User: The site on this DUF3572 family protein mixes nonpolar helical surface with charged and hydroxyl-bearing side chains. How can a 63-residue minibinder cover the oily parts while giving the polar groups partners?

Target: MDKDRAEIISINCLSFIAADEKYLAGYLNLTGTDIYQLKKNTENPDEMPSILASVLDYLMQNETYLIEFSEVYEVDPTDIQKARRLFPGADLF

Starting binder: QAEEELERKFAEFLRSNDGRDPAPNKAYMRYLIRALSGGSRDEIRFFRRFALLLLDFQLEARQ

Computed backbone of the complex, before any changes:
Amino acid sequence: MDKDRAEIISINCLSFIAADEKYLAGYLNLTGTDIYQLKKNTENPDEMPSILASVLDYLMQNETYLIEFSEVYEVDPTDIQKARRLFPGADLF
Amino acid sequence: QAEEELERKFAEFLRSNDGRDPAPNKAYMRYLIRALSGGSRDEIRFFRRFALLLLDFQLEARQ
């Protein structure tokens, strides 16, 4: 998978959860962080890849959210799984 | 310039949501994705900054 496409998909996932209070609250609770810290880490290029990995993981753990994201952003769910492989904590081949 | 265009599109996003749709503002996001597809690095820069504006919006809304 193209690295730039993987980055676009994951950034759009971040926007997807940030645009709805319920999605955002669930993400913050799951990861044990707050919105101020999330913003700081998103602004930090060294932390951003880990943030994007955790956002993809959040969506992939919730089939309903994953399907909704795929419909809105017109992304194949299998491409979301492929994108995850290019971020920290995945087996990059 | 590019920053002014970003702020304008973000303001349009907020107006299109108007708090009546609890899901992500589907129609406007689909419009942005279609309008910006094809420019990989410029597209990444735009959507990264858009996401940061969303986080700022959510931070302020919690106050």

Advisor: That depends on matching size and chemistry position by position. Every structure and binding outcome here comes from computation, not experiment. Each mutant is built on and compared with the reference, meaning the best design so far.

User: Suppose p.Met29Leu and p.Phe50Ile enter the starting binder. What happens to binding?

Advisor: It is predicted to improve greatly, making this the reference. In helix 2, Leu29 keeps methionine's contact with target Tyr73 and adds Ser15 and Phe16, while binder Lys26 gains a salt bridge to target Asp20. Position 50, in helix 3, only grazes target Ser15 either way. Branched leucine may fit the aromatic patch better, though neither substitution is tested alone.

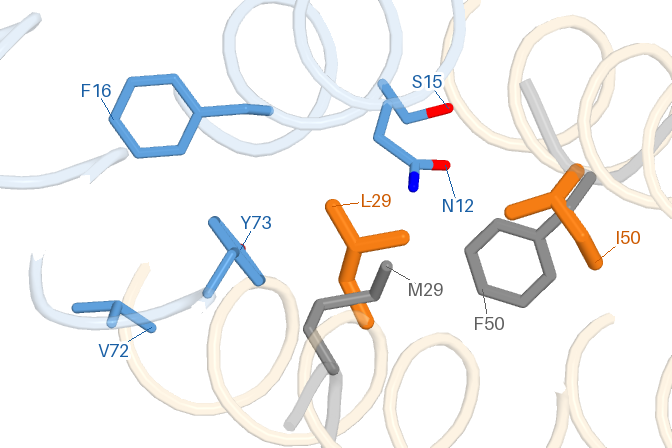
Substitutions p.Met29Leu and p.Phe50Ile, with old side chains gray, new ones orange, and target residues, including Ser15, Phe16 and Tyr73, blue. In every panel, a dashed line is a polar contact in that particular model; the text counts only contacts that most of the models share.

User: What happens when the binder carries p.Phe47Val, p.Leu52Ser, p.Leu54Ala and p.Leu59Ile?

Advisor: Predicted binding deteriorates sharply. Val47 settles against target Ile11 and Ile59 adds target Lys39, but Ser52 trades leucine's packing for hydrogen bonds to that lysine, and Ala54 keeps only target Ala18. Binder Lys26 also loses target Asp20. Reduced nonpolar coverage may contribute, but no single cause stands out.

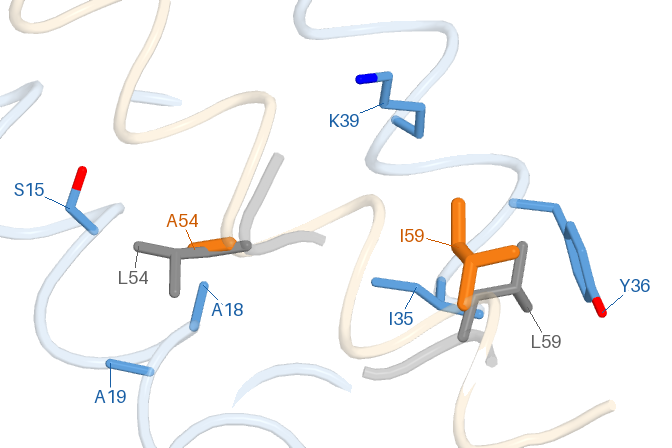
Substitutions p.Leu59Ile and p.Leu54Ala with target Ala18, Ile35, Tyr36 and Lys39.

User: Do p.Ile44Lys, p.Phe47Tyr, p.Leu55Gln and p.Arg62Val make this a weaker binder?

Advisor: Yes, far weaker in the prediction, which finds no reliable bound arrangement. In the reference, Ile44 lies against target Asp4, Glu7 and Ile8, and Leu55 against target Ala18, Leu24, Leu38 and Lys39. Polar replacements plausibly spoil that packing.

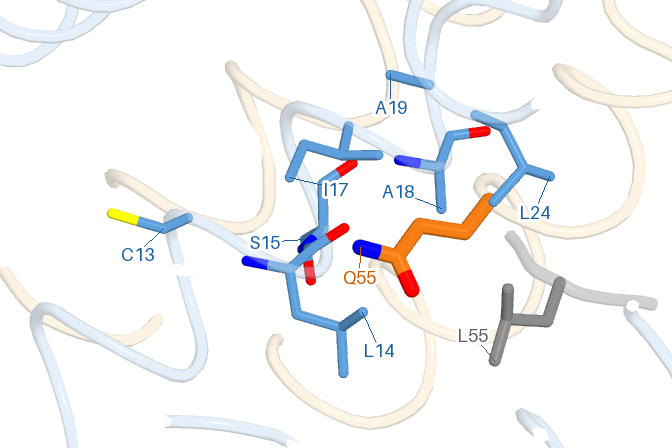
Substitution p.Leu55Gln, overlaid on the earlier pose, with target Leu14, Ala18 and Leu24.

User: What happens if we go with p.Pro22Glu, p.Asn25Ser, p.Lys26Arg and p.Ile44Asn?

Advisor: Modelled binding gets much weaker. Glu22 puts a negative charge beside target Asp20, where proline simply packs, and Ser25 loses asparagine's hydrogen bond to the target's Ala19 backbone. Arg26 preserves both salt bridges, while Asn44 hydrogen-bonds to target Glu7 but leaves Asp4. Repulsion and the lost backbone bond are plausible costs.

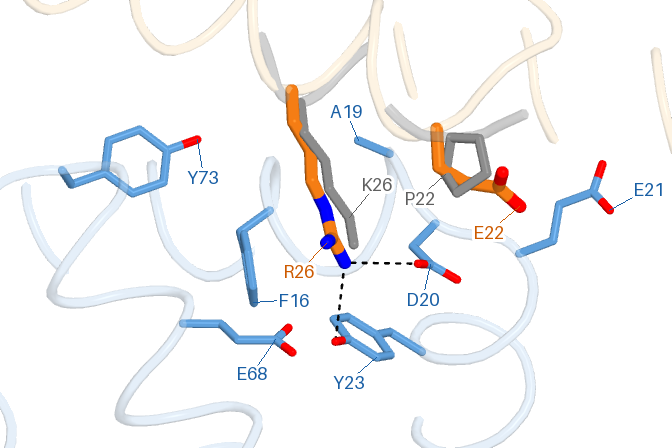
Substitutions p.Lys26Arg and p.Pro22Glu with target Asp20, Tyr23 and Glu68.

User: True or false: the mutant with p.Ile33Leu, p.Arg34Gly, p.Glu43Met and p.Arg62Met outperforms the reference.

Advisor: False, they are predicted to roughly tie, so the reference stays. Met43 and Met62 add nonpolar contact with target Ile8 and Ile35, respectively, while Leu33 keeps target Tyr73 but loses Asn12. Gly34 gives up the salt bridge to target Glu74, which binder Arg30 takes over. Gains and losses may cancel.

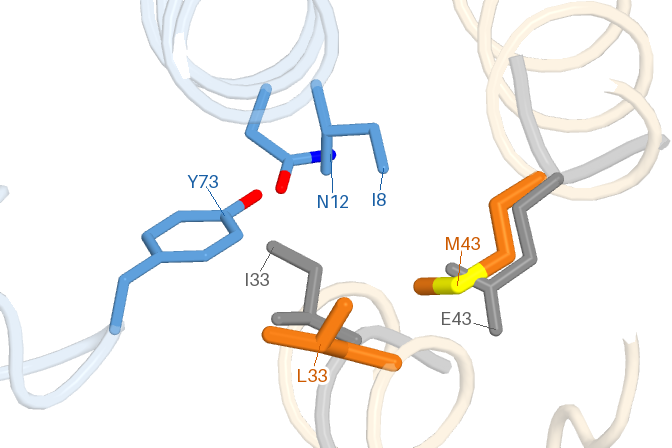
Substitutions p.Ile33Leu and p.Glu43Met with target Ile8, Asn12 and Tyr73.

User: Does the mutant with p.Ile33Asn and p.Phe47Val bind more tightly than the reference?

Advisor: Yes, more tightly by prediction, and both carry forward. Asn33 still rests against target Tyr73 and adds a hydrogen bond to its backbone, which isoleucine's side chain cannot make. Val47 packs against target Ile11, which phenylalanine only brushes. Valine also appears in an earlier losing mutant, so the accompanying substitutions seem to matter.

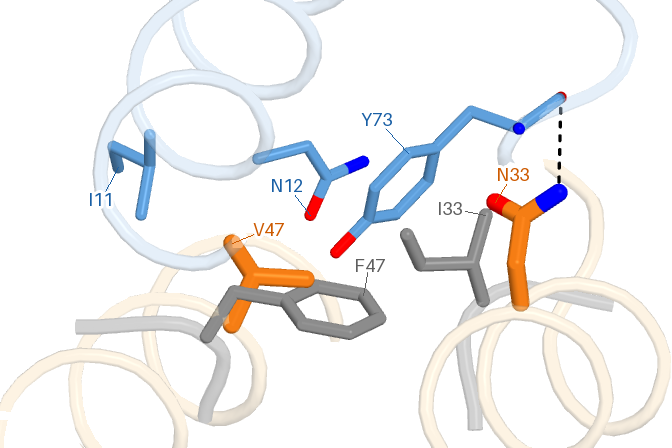
Substitutions p.Ile33Asn and p.Phe47Val with target Ile11, Asn12 and Tyr73.

User: Suppose p.Glu7Val, p.Arg15Lys, p.Ser40Pro and p.Phe57Trp are introduced. How does binding respond?

Advisor: It is expected to improve, and this becomes the reference. Binder positions 7, 15 and 40 make no lasting target contact before or after, and Trp57 merely skims target Ala18 and Ala19. Elsewhere, Val47 reaches target Ile8 and Arg62 pairs with target Glu21. The substituted residues' own contacts do not explain the gain.

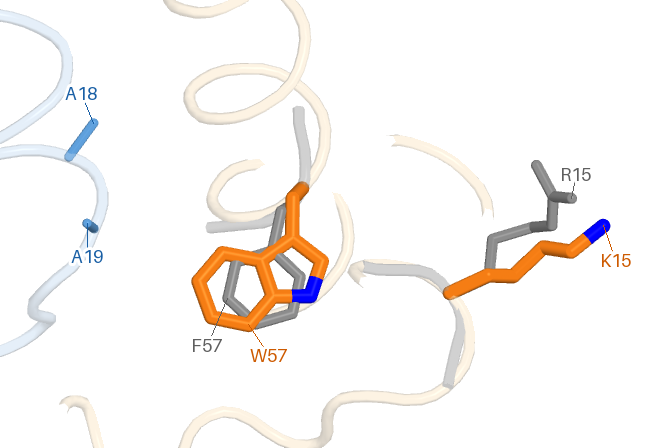
Substitutions p.Phe57Trp and p.Arg15Lys with target Ala18 and Ala19.

User: What happens when the binder carries p.Ala51Leu, p.Leu54Tyr, p.Leu59Phe and p.Gln63Arg?

Advisor: Computed binding deteriorates badly. Ala51 sits against target Leu14, its backbone hydrogen-bonded to target Ser15; Leu51 loses both and meets target Ile11 instead. Tyr54 loses target Ala19, Phe59 exchanges target Tyr36 for Lys39, and Arg63 hardly reaches the target. Three bulkier side chains on one helix face may prevent close seating.

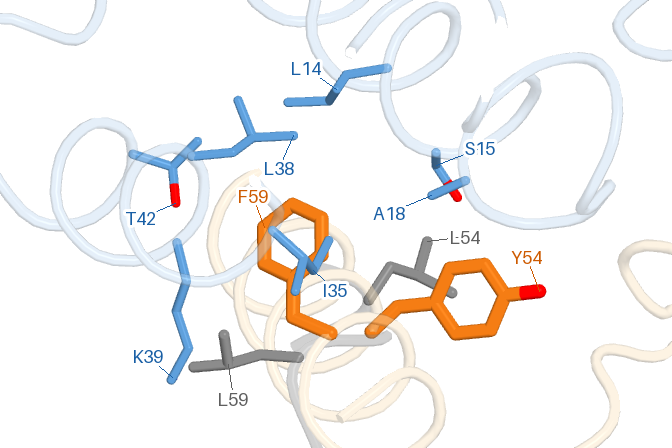
Substitutions p.Leu59Phe and p.Leu54Tyr, the old binder overlaid on the new pose, with target Ser15, Ile35 and Lys39.

User: Do p.Arg48Trp and p.Leu55Glu weaken the binder?

Advisor: Yes, severely by prediction, and no dependable docking emerges. Tryptophan cannot reproduce Arg48's salt bridge to target Glu7. Glutamate puts a charge where Leu55 meets target Leu38 and Thr42, and stripping water from a carboxylate is costly. Either change could be responsible.

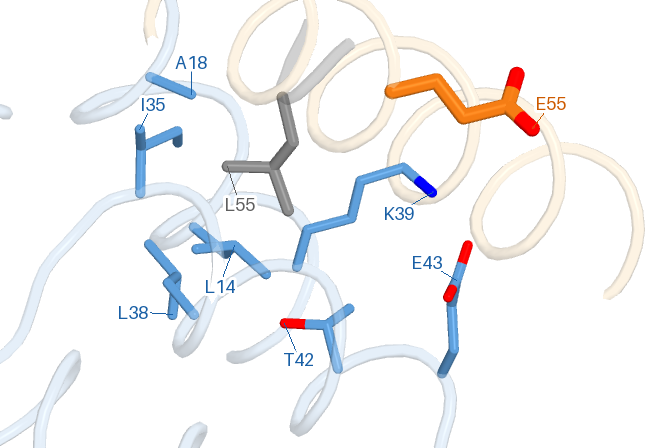
Substitution p.Leu55Glu, overlaid on the earlier pose, with target Leu14, Leu38 and Thr42.

User: What if we go with p.Val47Met, p.Arg48Met, p.Leu55Ala and p.Asp56Glu?

Advisor: Predicted binding gets far weaker, with placement too uncertain to read new contacts. The binder loses the charge that pairs with target Glu7, and alanine is probably too short to reach target Leu38 and Thr42. Longer side chains at 47 and 56 might also disturb the packing on target Ile8 and Ile11 and the bridge to target Lys39.

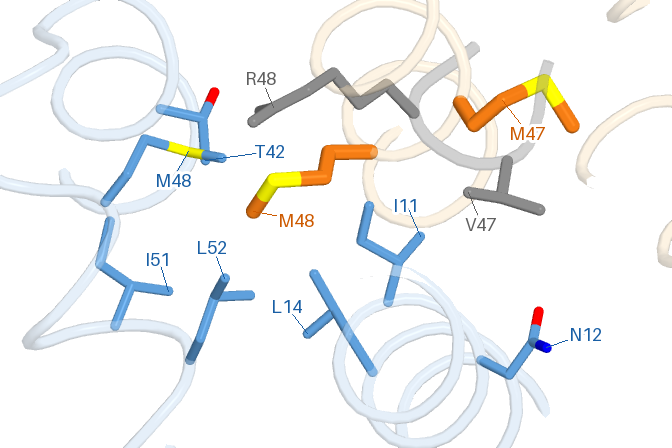
Binder substitutions p.Arg48Met and p.Val47Met with target Ile11, Asn12 and Leu14.

User: True or false: p.Ala35Gln, p.Leu52Ser, p.Leu54Ala and p.Leu59Ile together beat the reference.

Advisor: True, this mutant is predicted to bind better and becomes the reference. Ser52 exchanges packing on target Thr42 for a hydrogen bond to Lys39, which Ile59 also touches alongside target Ile35 and Tyr36. Position 54 shifts from target Ser15 and Ala19 to Ala18, and Gln35 stays off the interface. The same three helix 3 substitutions occur in an earlier, much poorer mutant. Here binder Lys26 keeps target Asp20, so the surrounding sequence may decide their value.

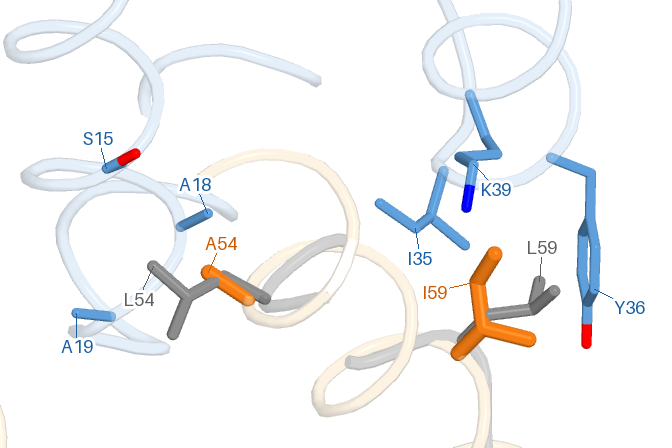
Substitutions p.Leu59Ile and p.Leu54Ala with target Ala18, Ile35, Tyr36 and Lys39.

User: Does the mutant with p.Arg48Tyr, p.Leu55Trp, p.Trp57Met and p.Ile59Val bind more tightly?

Advisor: No, far less tightly as modelled, with no trustworthy pose. Leu55 nestles among target Leu14, Ala18, Leu38, Lys39 and Thr42, where tryptophan may be too large. Tyr48 lacks the charge for target Glu7, and the smaller residues at 57 and 59 may cover target Ala19 and Ile35 less well.

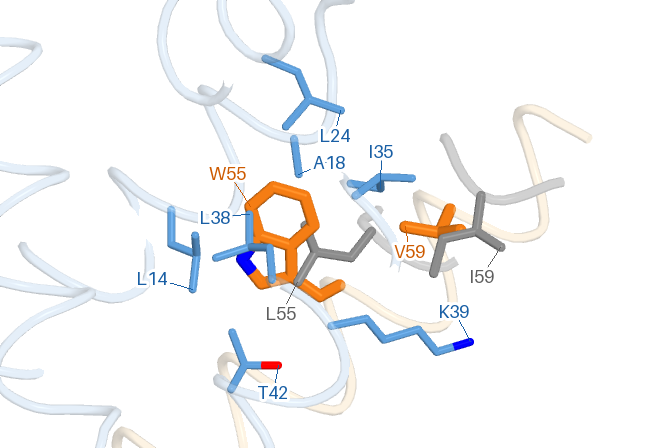
Substitutions p.Leu55Trp and p.Ile59Val with target Leu14, Ile35 and Leu38.

User: Suppose the binder receives p.Lys26Arg and p.Leu29Tyr. What follows?

Advisor: Binding is expected to weaken greatly. Lys26 bridges target Asp20 and Glu68 and hydrogen-bonds to Tyr23, whereas Arg26 holds none of them. Tyr29 loses leucine's packing on target Ser15 and Tyr73. Since arginine keeps those bridges in an earlier mutant, the bulky tyrosine may be displacing helix 2.

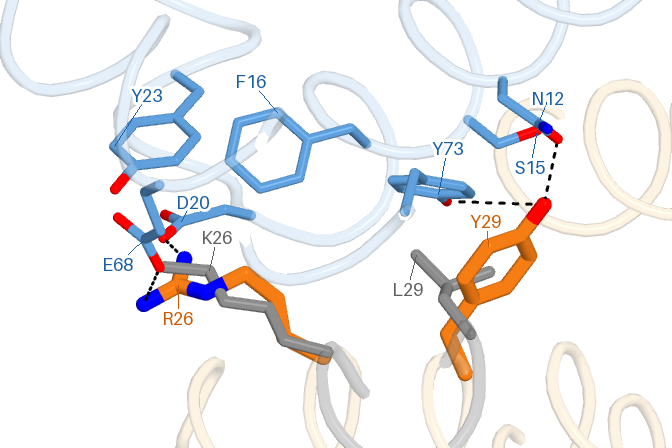
Substitutions p.Lys26Arg and p.Leu29Tyr with target Asp20, Glu68 and Tyr73.

User: Is the binder weaker with p.Asn33Gln and p.Asp56Trp?

Advisor: Yes, much weaker in the prediction. Gln33, one methylene longer, loses the hydrogen bond to the target's Tyr73 backbone. Trp56 leans on target Lys39 but cannot replace aspartate's salt bridge. Each removes a polar pairing, and both may contribute.

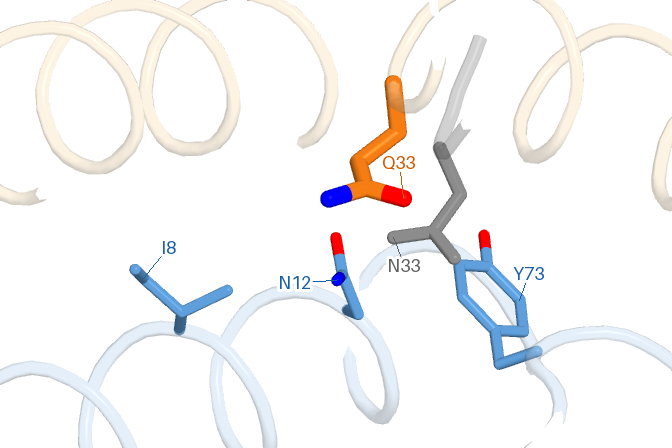
Substitution p.Asn33Gln with target Ile8, Asn12 and Tyr73.

User: What happens if we go with p.Leu36Ile, p.Val47Ile, p.Ile50Gly and p.Ile59Gln?

Advisor: Computed binding gets far weaker, although local contacts change little. Ile36 loses a faint touch on target Ile8, Ile47 keeps valine's partners, and Gln59 loses target Lys39. Gly50 still grazes target Ser15, but glycine may destabilize helix 3. Farther away, binder Lys26 loses its hydrogen bond to target Tyr23.

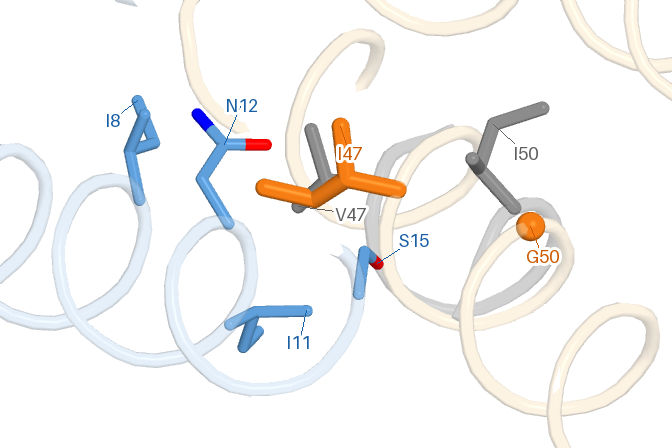
Substitutions p.Val47Ile and p.Ile50Gly with target Ile8, Ile11 and Ser15.

User: True or false: the mutant with p.Leu29Met and p.Leu36Lys outperforms the reference.

Advisor: False, it is predicted to fall far short. Met29 keeps leucine's partners and adds target Ala19, while Lys36, in a loop, loses a marginal contact with target Ile8. That hardly explains the drop, though binder Val47 also leaves Ile8 and Arg30 loses its bond to the target's Val72 backbone.

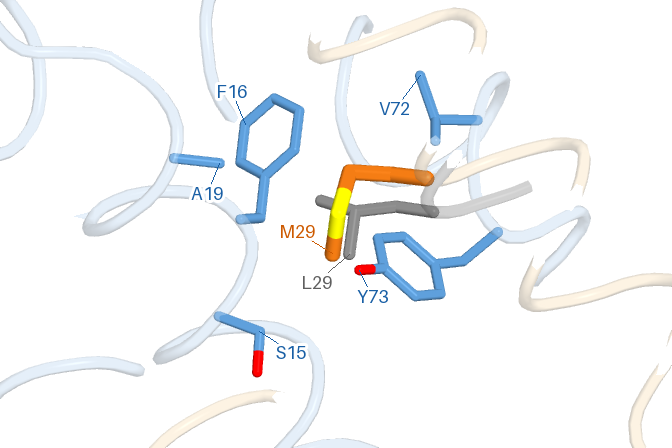
Substitution p.Leu29Met with target Ser15, Ala19 and Tyr73.

User: Does the mutant with p.Ile50Leu and p.Leu55Met bind more tightly?

Advisor: No, about as tightly by prediction, so the reference stands. Met55 keeps most of leucine's neighbors, trading target Ala18 for Ile35, and position 50 still only brushes target Ser15. A flexible nonpolar side chain of similar size appears acceptable at 55.

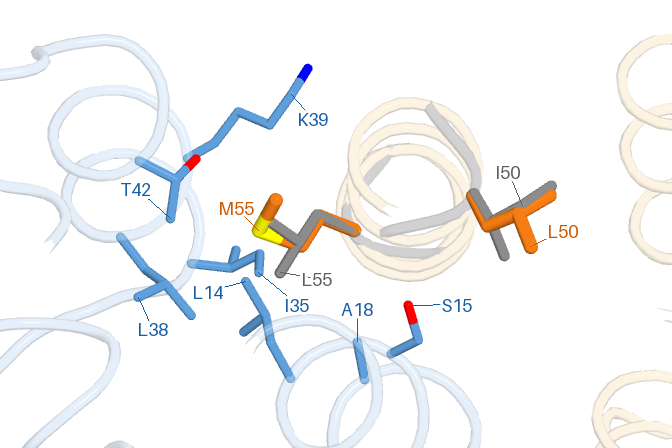
Substitutions p.Leu55Met and p.Ile50Leu with target Leu14, Ser15, Ile35 and Leu38.

User: Which design is best overall?

Advisor: The current reference, which has a confidently modelled interface and is predicted to bind far better than the start. It carries p.Glu7Val, p.Arg15Lys, p.Met29Leu, p.Ile33Asn, p.Ala35Gln, p.Ser40Pro, p.Phe47Val, p.Phe50Ile, p.Leu52Ser, p.Leu54Ala, p.Phe57Trp and p.Leu59Ile.

Final binder: QAEEELVRKFAEFLKSNDGRDPAPNKAYLRYLNRQLSGGPRDEIRFVRRIASLALDWQIEARQ

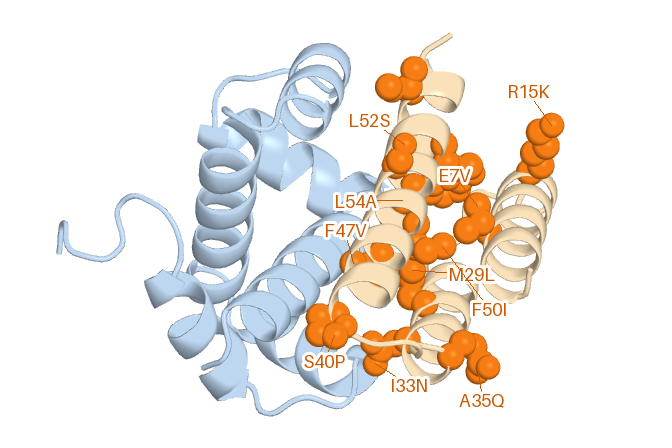
The final complex, with the target pale blue, the binder pale orange, and side chains that differ from the start as orange spheres.

User: What does this target want from a binder?

Advisor: Along binder helix 3, the predictions favor compact nonpolar side chains: Ile44 and Val47 over the target's Ile8 and Ile11 patch, alanine at 51, leucine or methionine at 55 against target Leu14 and Leu38, and Ile59 beside target Ile35. Polar partners flank this strip, with Arg48 meeting target Glu7, and Ser52 and Asp56 meeting target Lys39.

On helix 2, they favor Lys26 between target Asp20 and Glu68, Leu29 against target Tyr73, and Asn33 bonded to that tyrosine's backbone.

They disfavor mutants with a polar, tiny or very large residue at 55, added bulk at 29 or 51, glycine at 50, an acid beside target Asp20, or no charge at 48 or 56. Because the substitutions come in groups, these preferences are inferences that may shift with the surrounding sequence.